# Mutating a minibinder against bacterial ThiS

Target, the thiamine biosynthesis protein ThiS: MSESSSRSPESERRGEGAATAASALAVTINGERRVVDSGTTVTELLVQLGLGDRRVAVERNREVVPRAEHASTTLSDGDTLEVVGFVGGG

Starting minibinder, 93 residues: SVAEKLINLIKSAKASPKLKELFIQMFELIRLFITEEEVSNIYKLLKDEIKEDPEVIFQMMYLLVKNVARKQKGEDKKKLEEMIKKAEEFIAQ

Predicted structure:
Amino acid sequence: MSESSSRSPESERRGEGAATAASALAVTINGERRVVDSGTTVTELLVQLGLGDRRVAVERNREVVPRAEHASTTLSDGDTLEVVGFVGGG
Amino acid sequence: SVAEKLINLIKSAKASPKLKELFIQMFELIRLFITEEEVSNIYKLLKDEIKEDPEVIFQMMYLLVKNVARKQKGEDKKKLEEMIKKAEEFIAQ
Repeated sequence: MSESSSRSPESERRGEGAATAASALAVTINGERRVVDSGTTVTELLVQLGLGDRRVAVERNREVVPRAEHASTTLSDGDTLEVVGFVGGG
Repeated sequence: SVAEKLINLIKSAKASPKLKELFIQMFELIRLFITEEEVSNIYKLLKDEIKEDPEVIFQMMYLLVKNVARKQKGEDKKKLEEMIKKAEEFIAQ
């Protein structure tokens, strides 16, 4: 399992996953790292998370993102996001 | 006042009385740590959001309390964290 180190450097260096490296961003969502494409908006992120237009609040870099701005707010490398949604709704 | 407008906005939301009471408790707690301008900014944010999904404003207040808590130390931080935990228990329902 050095082998996790066998996270094959050439695979990463070759960059099919990292073929989006110039266009790929590392963000932290609810404390967990995630890679998204450059240009990803908050709206698109929510879709990728399975949340779509559900009842969620989003904080980006310690600031709440108004829902009206989700579609126009693009993520940056190193962004920290909190996404909170009620289950079951009310 | 703007704070009164915000409380009235919360009371008018279509949500359970328990959730509204929790939200008011959260707001009253963070008022101790934020400026009147910040209160005004929160009101503007929540006023617009209540039209789309009234319950989302409670999730937003929860995030605001967490943000305030990050800036505090000692007993103030502990008090905010206790409120956050109470809110998370509601959300998990």

The site on the target comprised strand residues A57, V58, E59, E82 and V84, helical R67, and loop residues R55, V56, R62, V64, P66, G85, F86, V87 and G90. All structures and changes in binding described here were predicted, and none was measured.

Each round mutated the template, meaning the best design so far, and was compared with it. The first template was the starting minibinder, which had no reliably modelled binding position.

## Round 1: E49F

E49F, in the binder's third helix, was predicted to be damaging. It exchanged an acid for an aromatic ring, but neither version docked convincingly, so contacts could not explain the result.

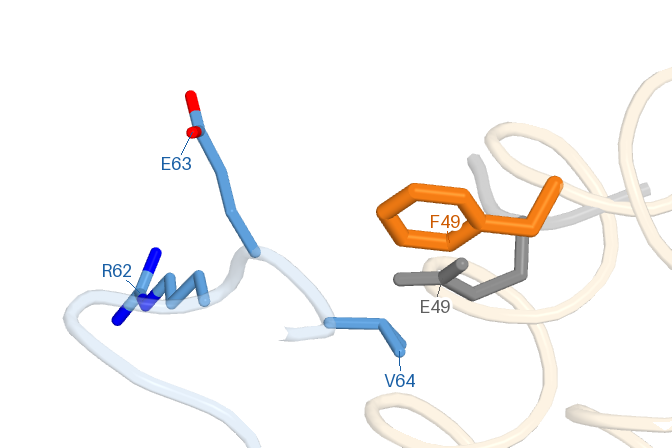
E49F near target R62, E63 and V64, with the old binder overlaid on the new pose (old side chain gray, new orange, target residues blue). Throughout, dashed lines are the polar contacts of just the one model drawn; the text goes by what most predictions agree on, which may be fewer bonds.

## Round 2: V56D

V56D was expected to reduce affinity. It put a charge in place of a small hydrophobic side chain in helix 4, and the binder's placement remained uncertain.

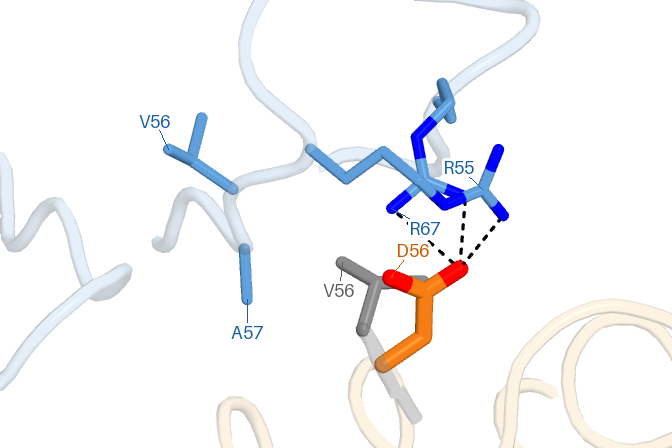
V56D with target R55, V56, A57 and R67.

## Round 3: L63V + K66G

The prediction for L63V + K66G was also unfavorable. Both mutations trimmed helix 4 side chains, and without a dependable complex neither could be singled out.

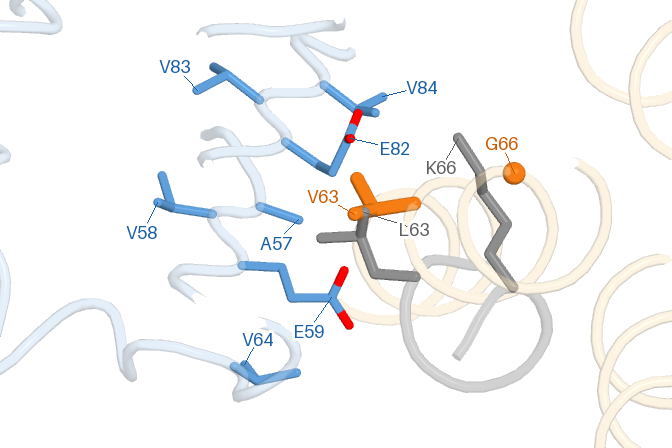
L63V + K66G with target A57, V58, E59, V64 and E82 to V84.

## Round 4: L64F

L64F was predicted to be tolerated, with no real gain. The larger hydrophobic residue in helix 4 left the docking unresolved, and the starting design stayed the template.

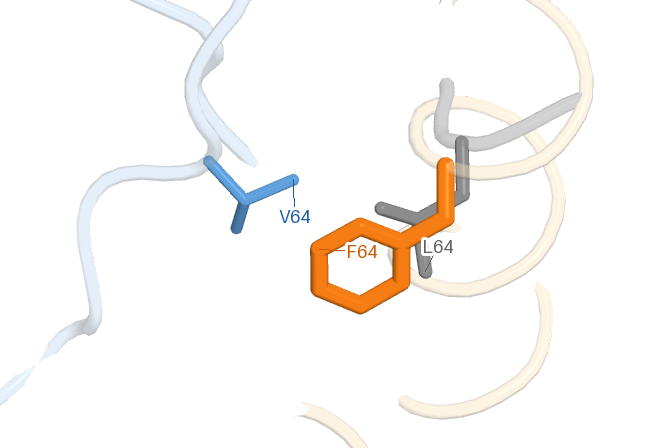
L64F beside target V64.

## Round 5: Q59L

Q59L was expected to enhance affinity greatly. The binder now took a defined position, with L59 of helix 4 resting against target V56, V84, G85 and F86. This nonpolar patch probably suited leucine because it could be covered without burying a polar amide. The mutant became the template.

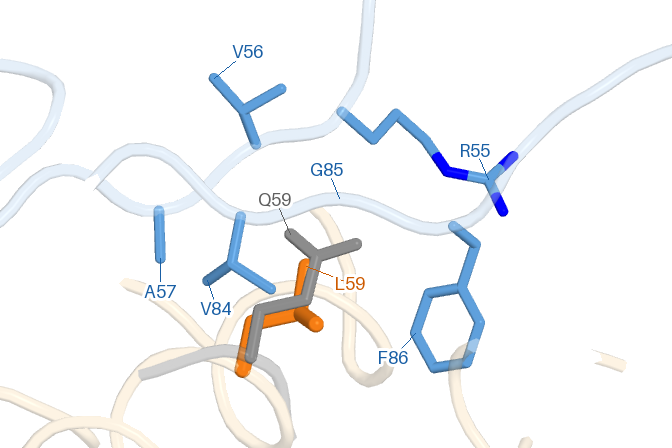
Q59L with target R55 to A57 and V84 to F86.

## Round 6: E55Q + R70D

Together, E55Q + R70D left predicted affinity about unchanged. In helix 4, Q55 still touched target F86 but lacked the glutamate's salt bridge to target R55. D70 traded a salt bridge to target E59 for one to target R62, removing a like-charge approach, while binder N67 stopped packing on R62. Gains and losses may have cancelled, and the template was kept.

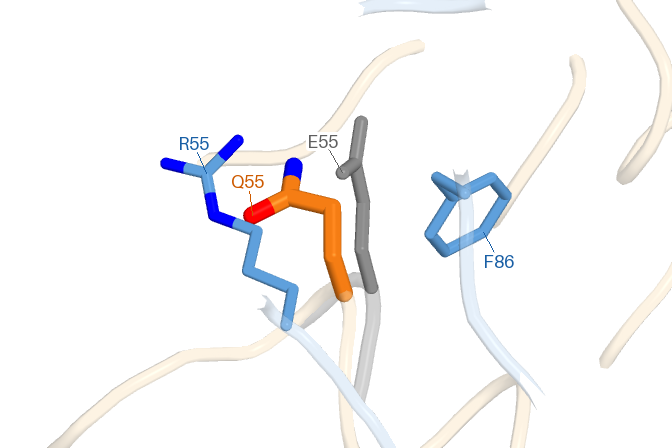
E55Q with target R55 and F86.

## Round 7: I57G + I91M

I57G + I91M was predicted to be advantageous. Binder position 57 had no lasting target contact before or after. In helix 5, M91 preserved the packing on target F86 and added a hydrogen bond between its backbone and that of target V87. Binder M60 also reached target P66, while binder E49 lost a hydrogen bond to the backbone of target R67.

The flexible methionine may have let its helix settle closer, but neither mutation was tested alone. Both entered the template, joining Q59L.

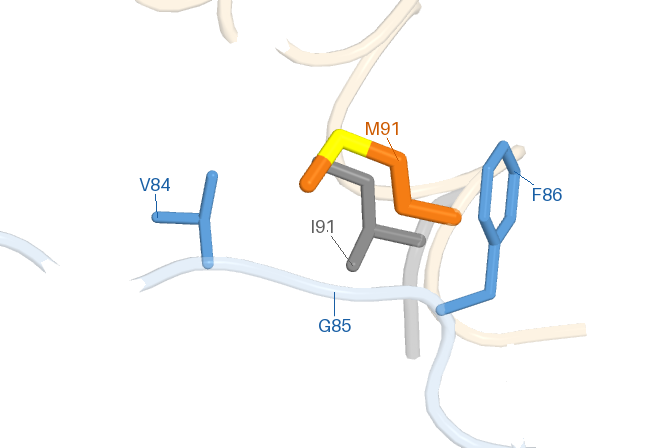
I91M with target V84, G85 and F86.

## Round 8: E55A

A large reduction in affinity was expected for E55A. Alanine still touched target F86 but lost both packing and a salt bridge with target R55. Binder F58 and F90 came away from F86, and the backbone bond of binder M91 disappeared. New polar contacts from binder E49 and E52 to target R67 apparently could not compensate.

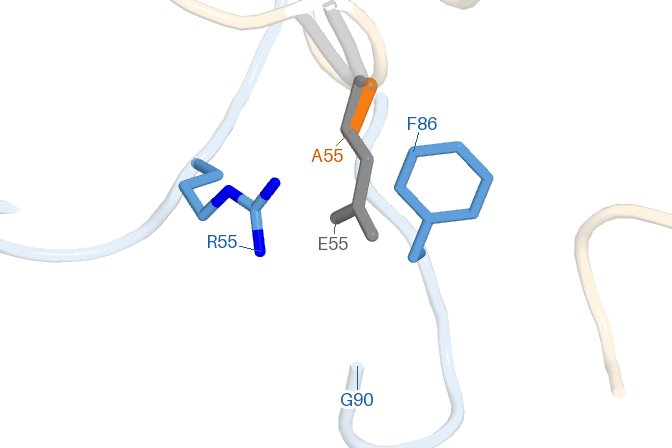
E55A with target R55, F86 and G90.

## Round 9: E52A

E52A was predicted to be neutral and was not adopted. This helix 3 glutamate had only grazed target R67, so alanine's lack of contact probably cost little.

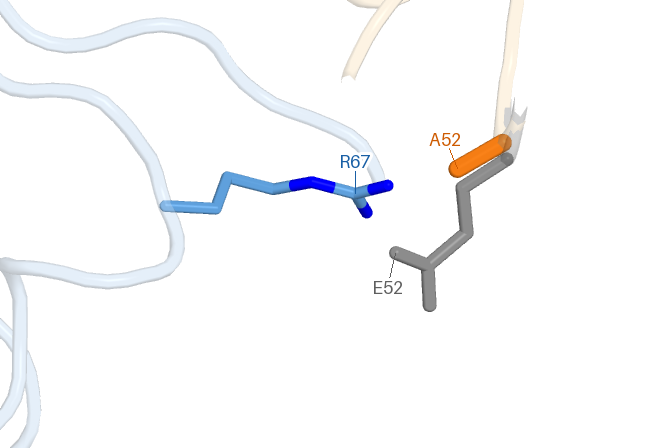
E52A near target R67.

## Round 10: E55D

Although conservative, E55D was predicted to be severely damaging. Aspartate kept the salt bridge to target R55 and the contact with F86, but no longer packed against R55. Binder F58 and F90 again lost target F86, and binder M60 lost target P66. With alanine poor and the longer glutamine tolerated in an earlier pair, side-chain length seemed to matter more here than charge alone.

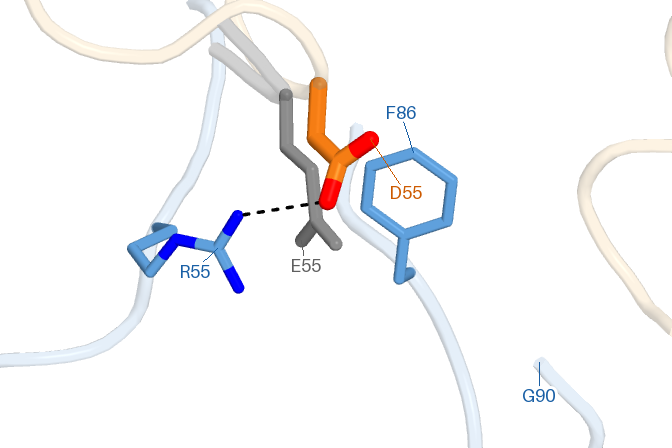
E55D with target R55, F86 and G90.

## Round 11: E49N + F58L

E49N + F58L was expected to reduce affinity. Neutral N49 still lay against target R67 but could not maintain the salt bridge. In helix 4, L58 contacted target F86 as the larger phenylalanine had, and binder M60 lost target P66. Either the missing charge pair or the missing aromatic ring could have been responsible.

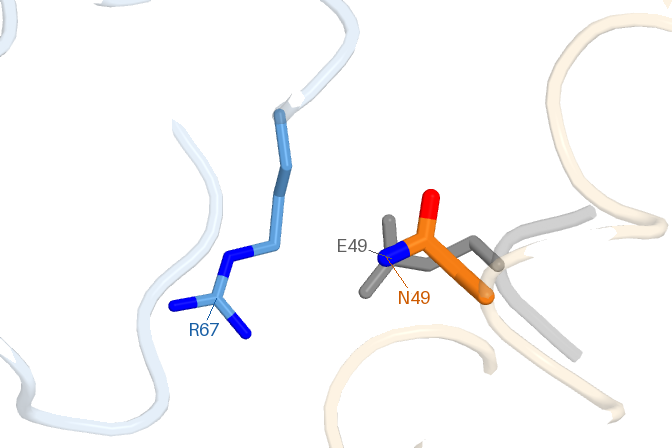
E49N beside target R67.

## Round 12: F58W + M91Y

The bulkier pair F58W + M91Y was predicted to be damaging. Both rings met target F86, and Y91 also reached G85, but the backbone bond to target V87 was gone. Binder L59, M60 and L63 lost target V56, P66 and V58, respectively, suggesting that the added volume had shifted helix 4.

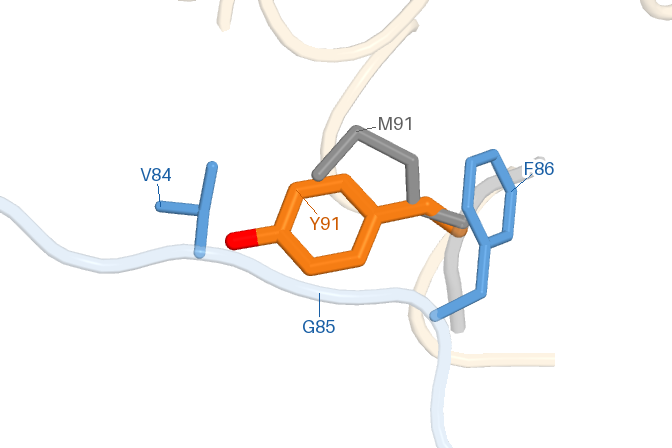
M91Y with target V84, G85 and F86.

## Round 13: L19H + R70K

Lower affinity was expected from L19H + R70K. In helix 2, histidine gave up leucine's marginal contact with target F86. K70 avoided the arginine's like-charge approach to target R62 and only brushed target E59. These small changes did not clearly account for the outcome.

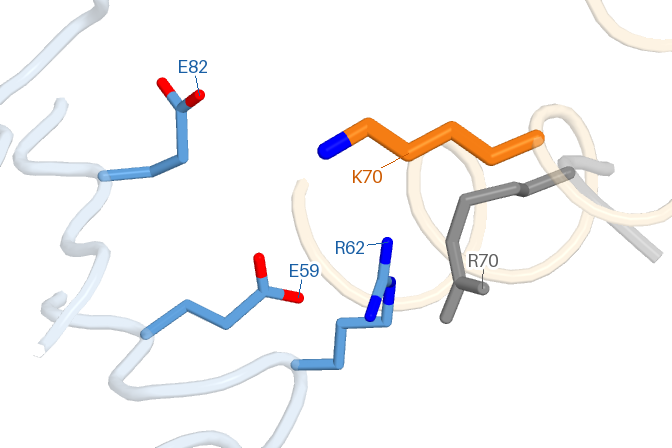
R70K with target E59, R62 and E82.

## Round 14: V56W + R70D

V56W + R70D was predicted to be damaging. Binder W56 kept the valine's packing on target R55 and R67, and added packing and a hydrogen bond to the backbone at target V56. D70 made no persistent contact this time. The salt bridge to target R67 passed from binder D53 to E52, and binder M60 lost target P66. The large ring may have gained its contacts at its neighbors' expense.

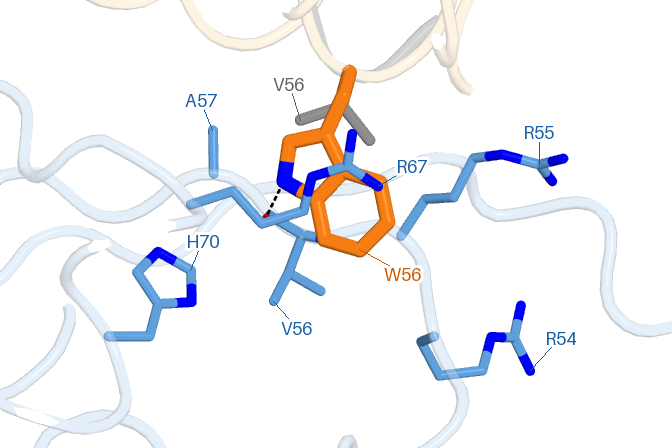
V56W with target R54 to A57, R67 and H70.

## Round 15: L63N + A92W

Affinity was expected to fall sharply with L63N + A92W. Binder L63 had nestled among target A57, V58, E59, V64 and V84, whereas polar N63 touched only E59. In helix 5, W92 replaced a faint contact with target V87 by packing along target V83 to F86 and a backbone hydrogen bond to G85. Binder L45 lost target P66. The new packing probably could not make up for uncovering the central hydrophobic patch.

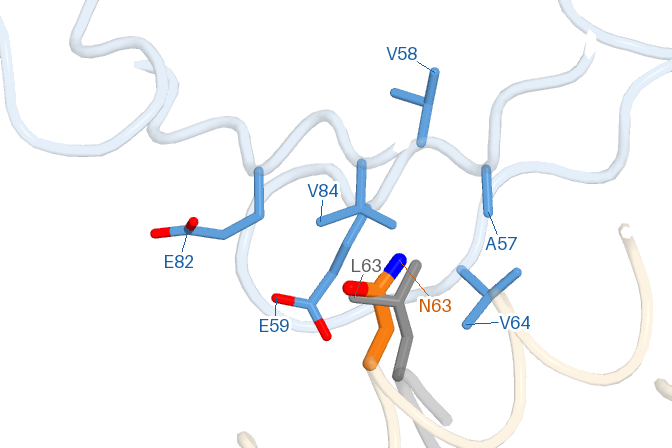
L63N with target A57, V58, E59, V64, E82 and V84.

## Round 16: V56W + L63Y

V56W + L63Y was predicted to be highly damaging. The binder no longer had a credible docking position, so neither the old packing of its V56 nor that of its L63 had a clear replacement. Since W56 had docked in round 14, tyrosine, or the two rings together, may have overcrowded the interface.

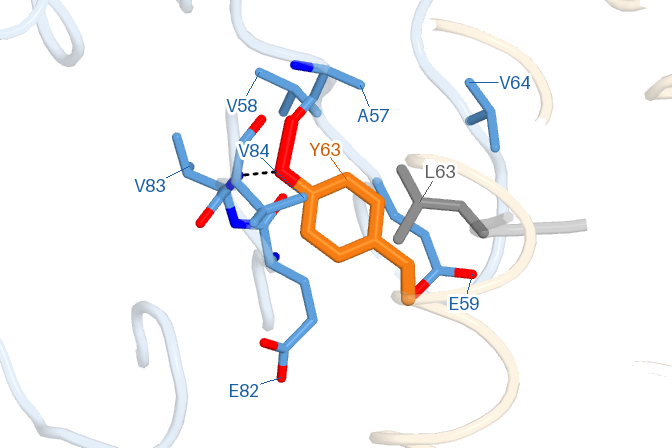
L63Y with target A57, V58, E59, V64 and E82 to V84.

## Round 17: E49R + E55A

For E49R + E55A, the expected loss of affinity was large. R49 still packed on target R67 but set a positive charge where a salt bridge had been, and A55 again lost target R55. Binder D53 and V56 parted from R67, and binder M60 from target P66. Repulsion was plausible, although E55A alone had already produced a large predicted loss.

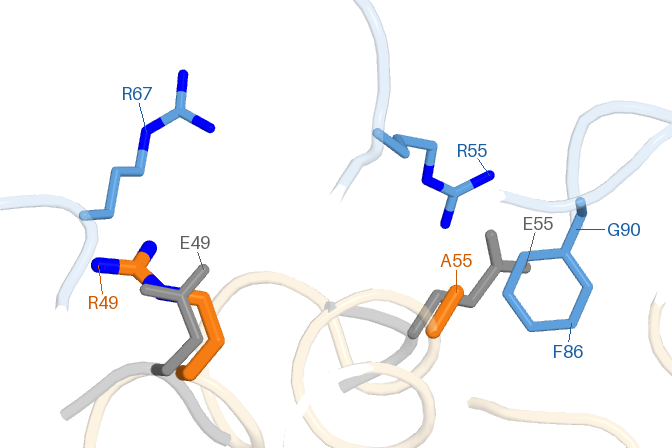
E49R + E55A with target R55, R67, F86 and G90.

## Round 18: L63W

On its own, L63W was predicted to be very damaging. Tryptophan retained target A57, E59 and V84, reached E82 and V83, and hydrogen-bonded to the A57 backbone, but abandoned target V58 and V64. Leucine's fit across this patch appeared to be worth more than extra size.

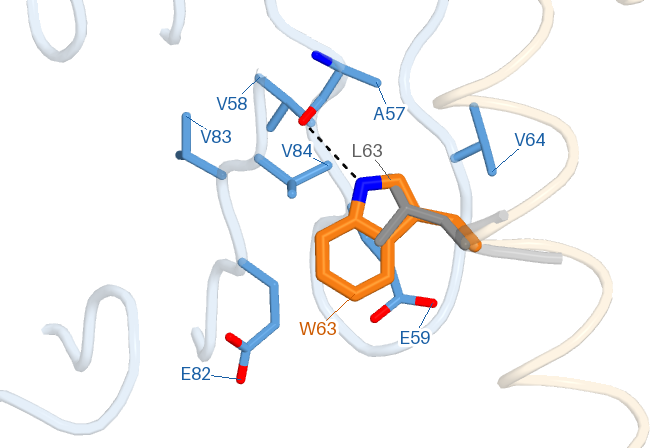
L63W with target A57, V58, E59, V64 and E82 to V84.

## Round 19: D53Y + L59I

D53Y + L59I was expected to reduce affinity. In the binder loop before helix 4, tyrosine replaced salt bridges to target R55 and R67 with packing alone. I59 held target V84 to F86 but swapped target V56 for A57. Binder V56 also gained A57, while binder L63 lost target V58 and V84. Lost charge pairing and isoleucine's different branching were both possible causes.

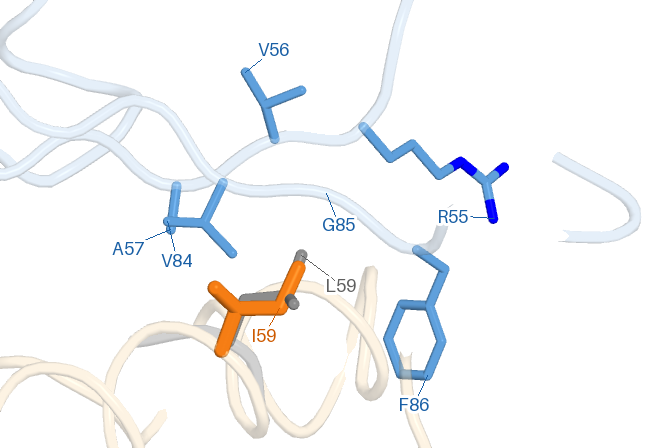
L59I with target R55 to A57 and V84 to F86.

## What ThiS wants from a binder

The best design was the round 7 template, carrying I57G + Q59L + I91M. It had a confidently modelled interface and was expected to bind far better than the start.

Final sequence: SVAEKLINLIKSAKASPKLKELFIQMFELIRLFITEEEVSNIYKLLKDEIKEDPEVGFLMMYLLVKNVARKQKGEDKKKLEEMIKKAEEFMAQ

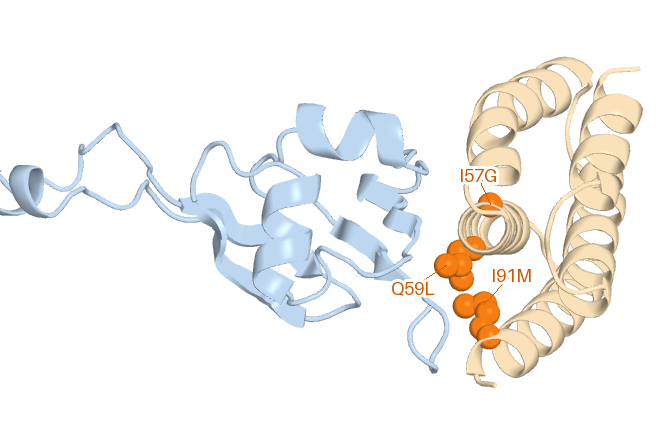
The final complex, with the target pale blue, the binder pale orange and side chains changed from the start as orange spheres.

The predictions favored a closely fitted hydrophobic face on binder helix 4, with L59 covering target V56 and V84 to F86, and L63 bridging target A57 to E59, V64 and V84. Binder F58, F90 and M91 gathered around target F86, with M91 also bonded through its backbone to V87. Binder L45, M60 and L64 covered the target's V64 and P66 region, and binder Y62 lay on V84.

Beside this core, the predictions favored acids at binder positions 49, 53 and 55 facing target R55 and R67, although the first two were never isolated in a docked design. Position 55 appeared to need glutamate's length. Binder E52 was dispensable, and no clear preference emerged at position 70.

The predictions argued against shortening binder residue 55, replacing L63 with a polar or bulky residue, and placing positive charge beside target R67. Designs with larger rings at binder positions 56, 58, 91 or 92 also fared worse, though always with a second mutation. Added contacts did not improve predicted binding when the existing hydrophobic fit was disturbed.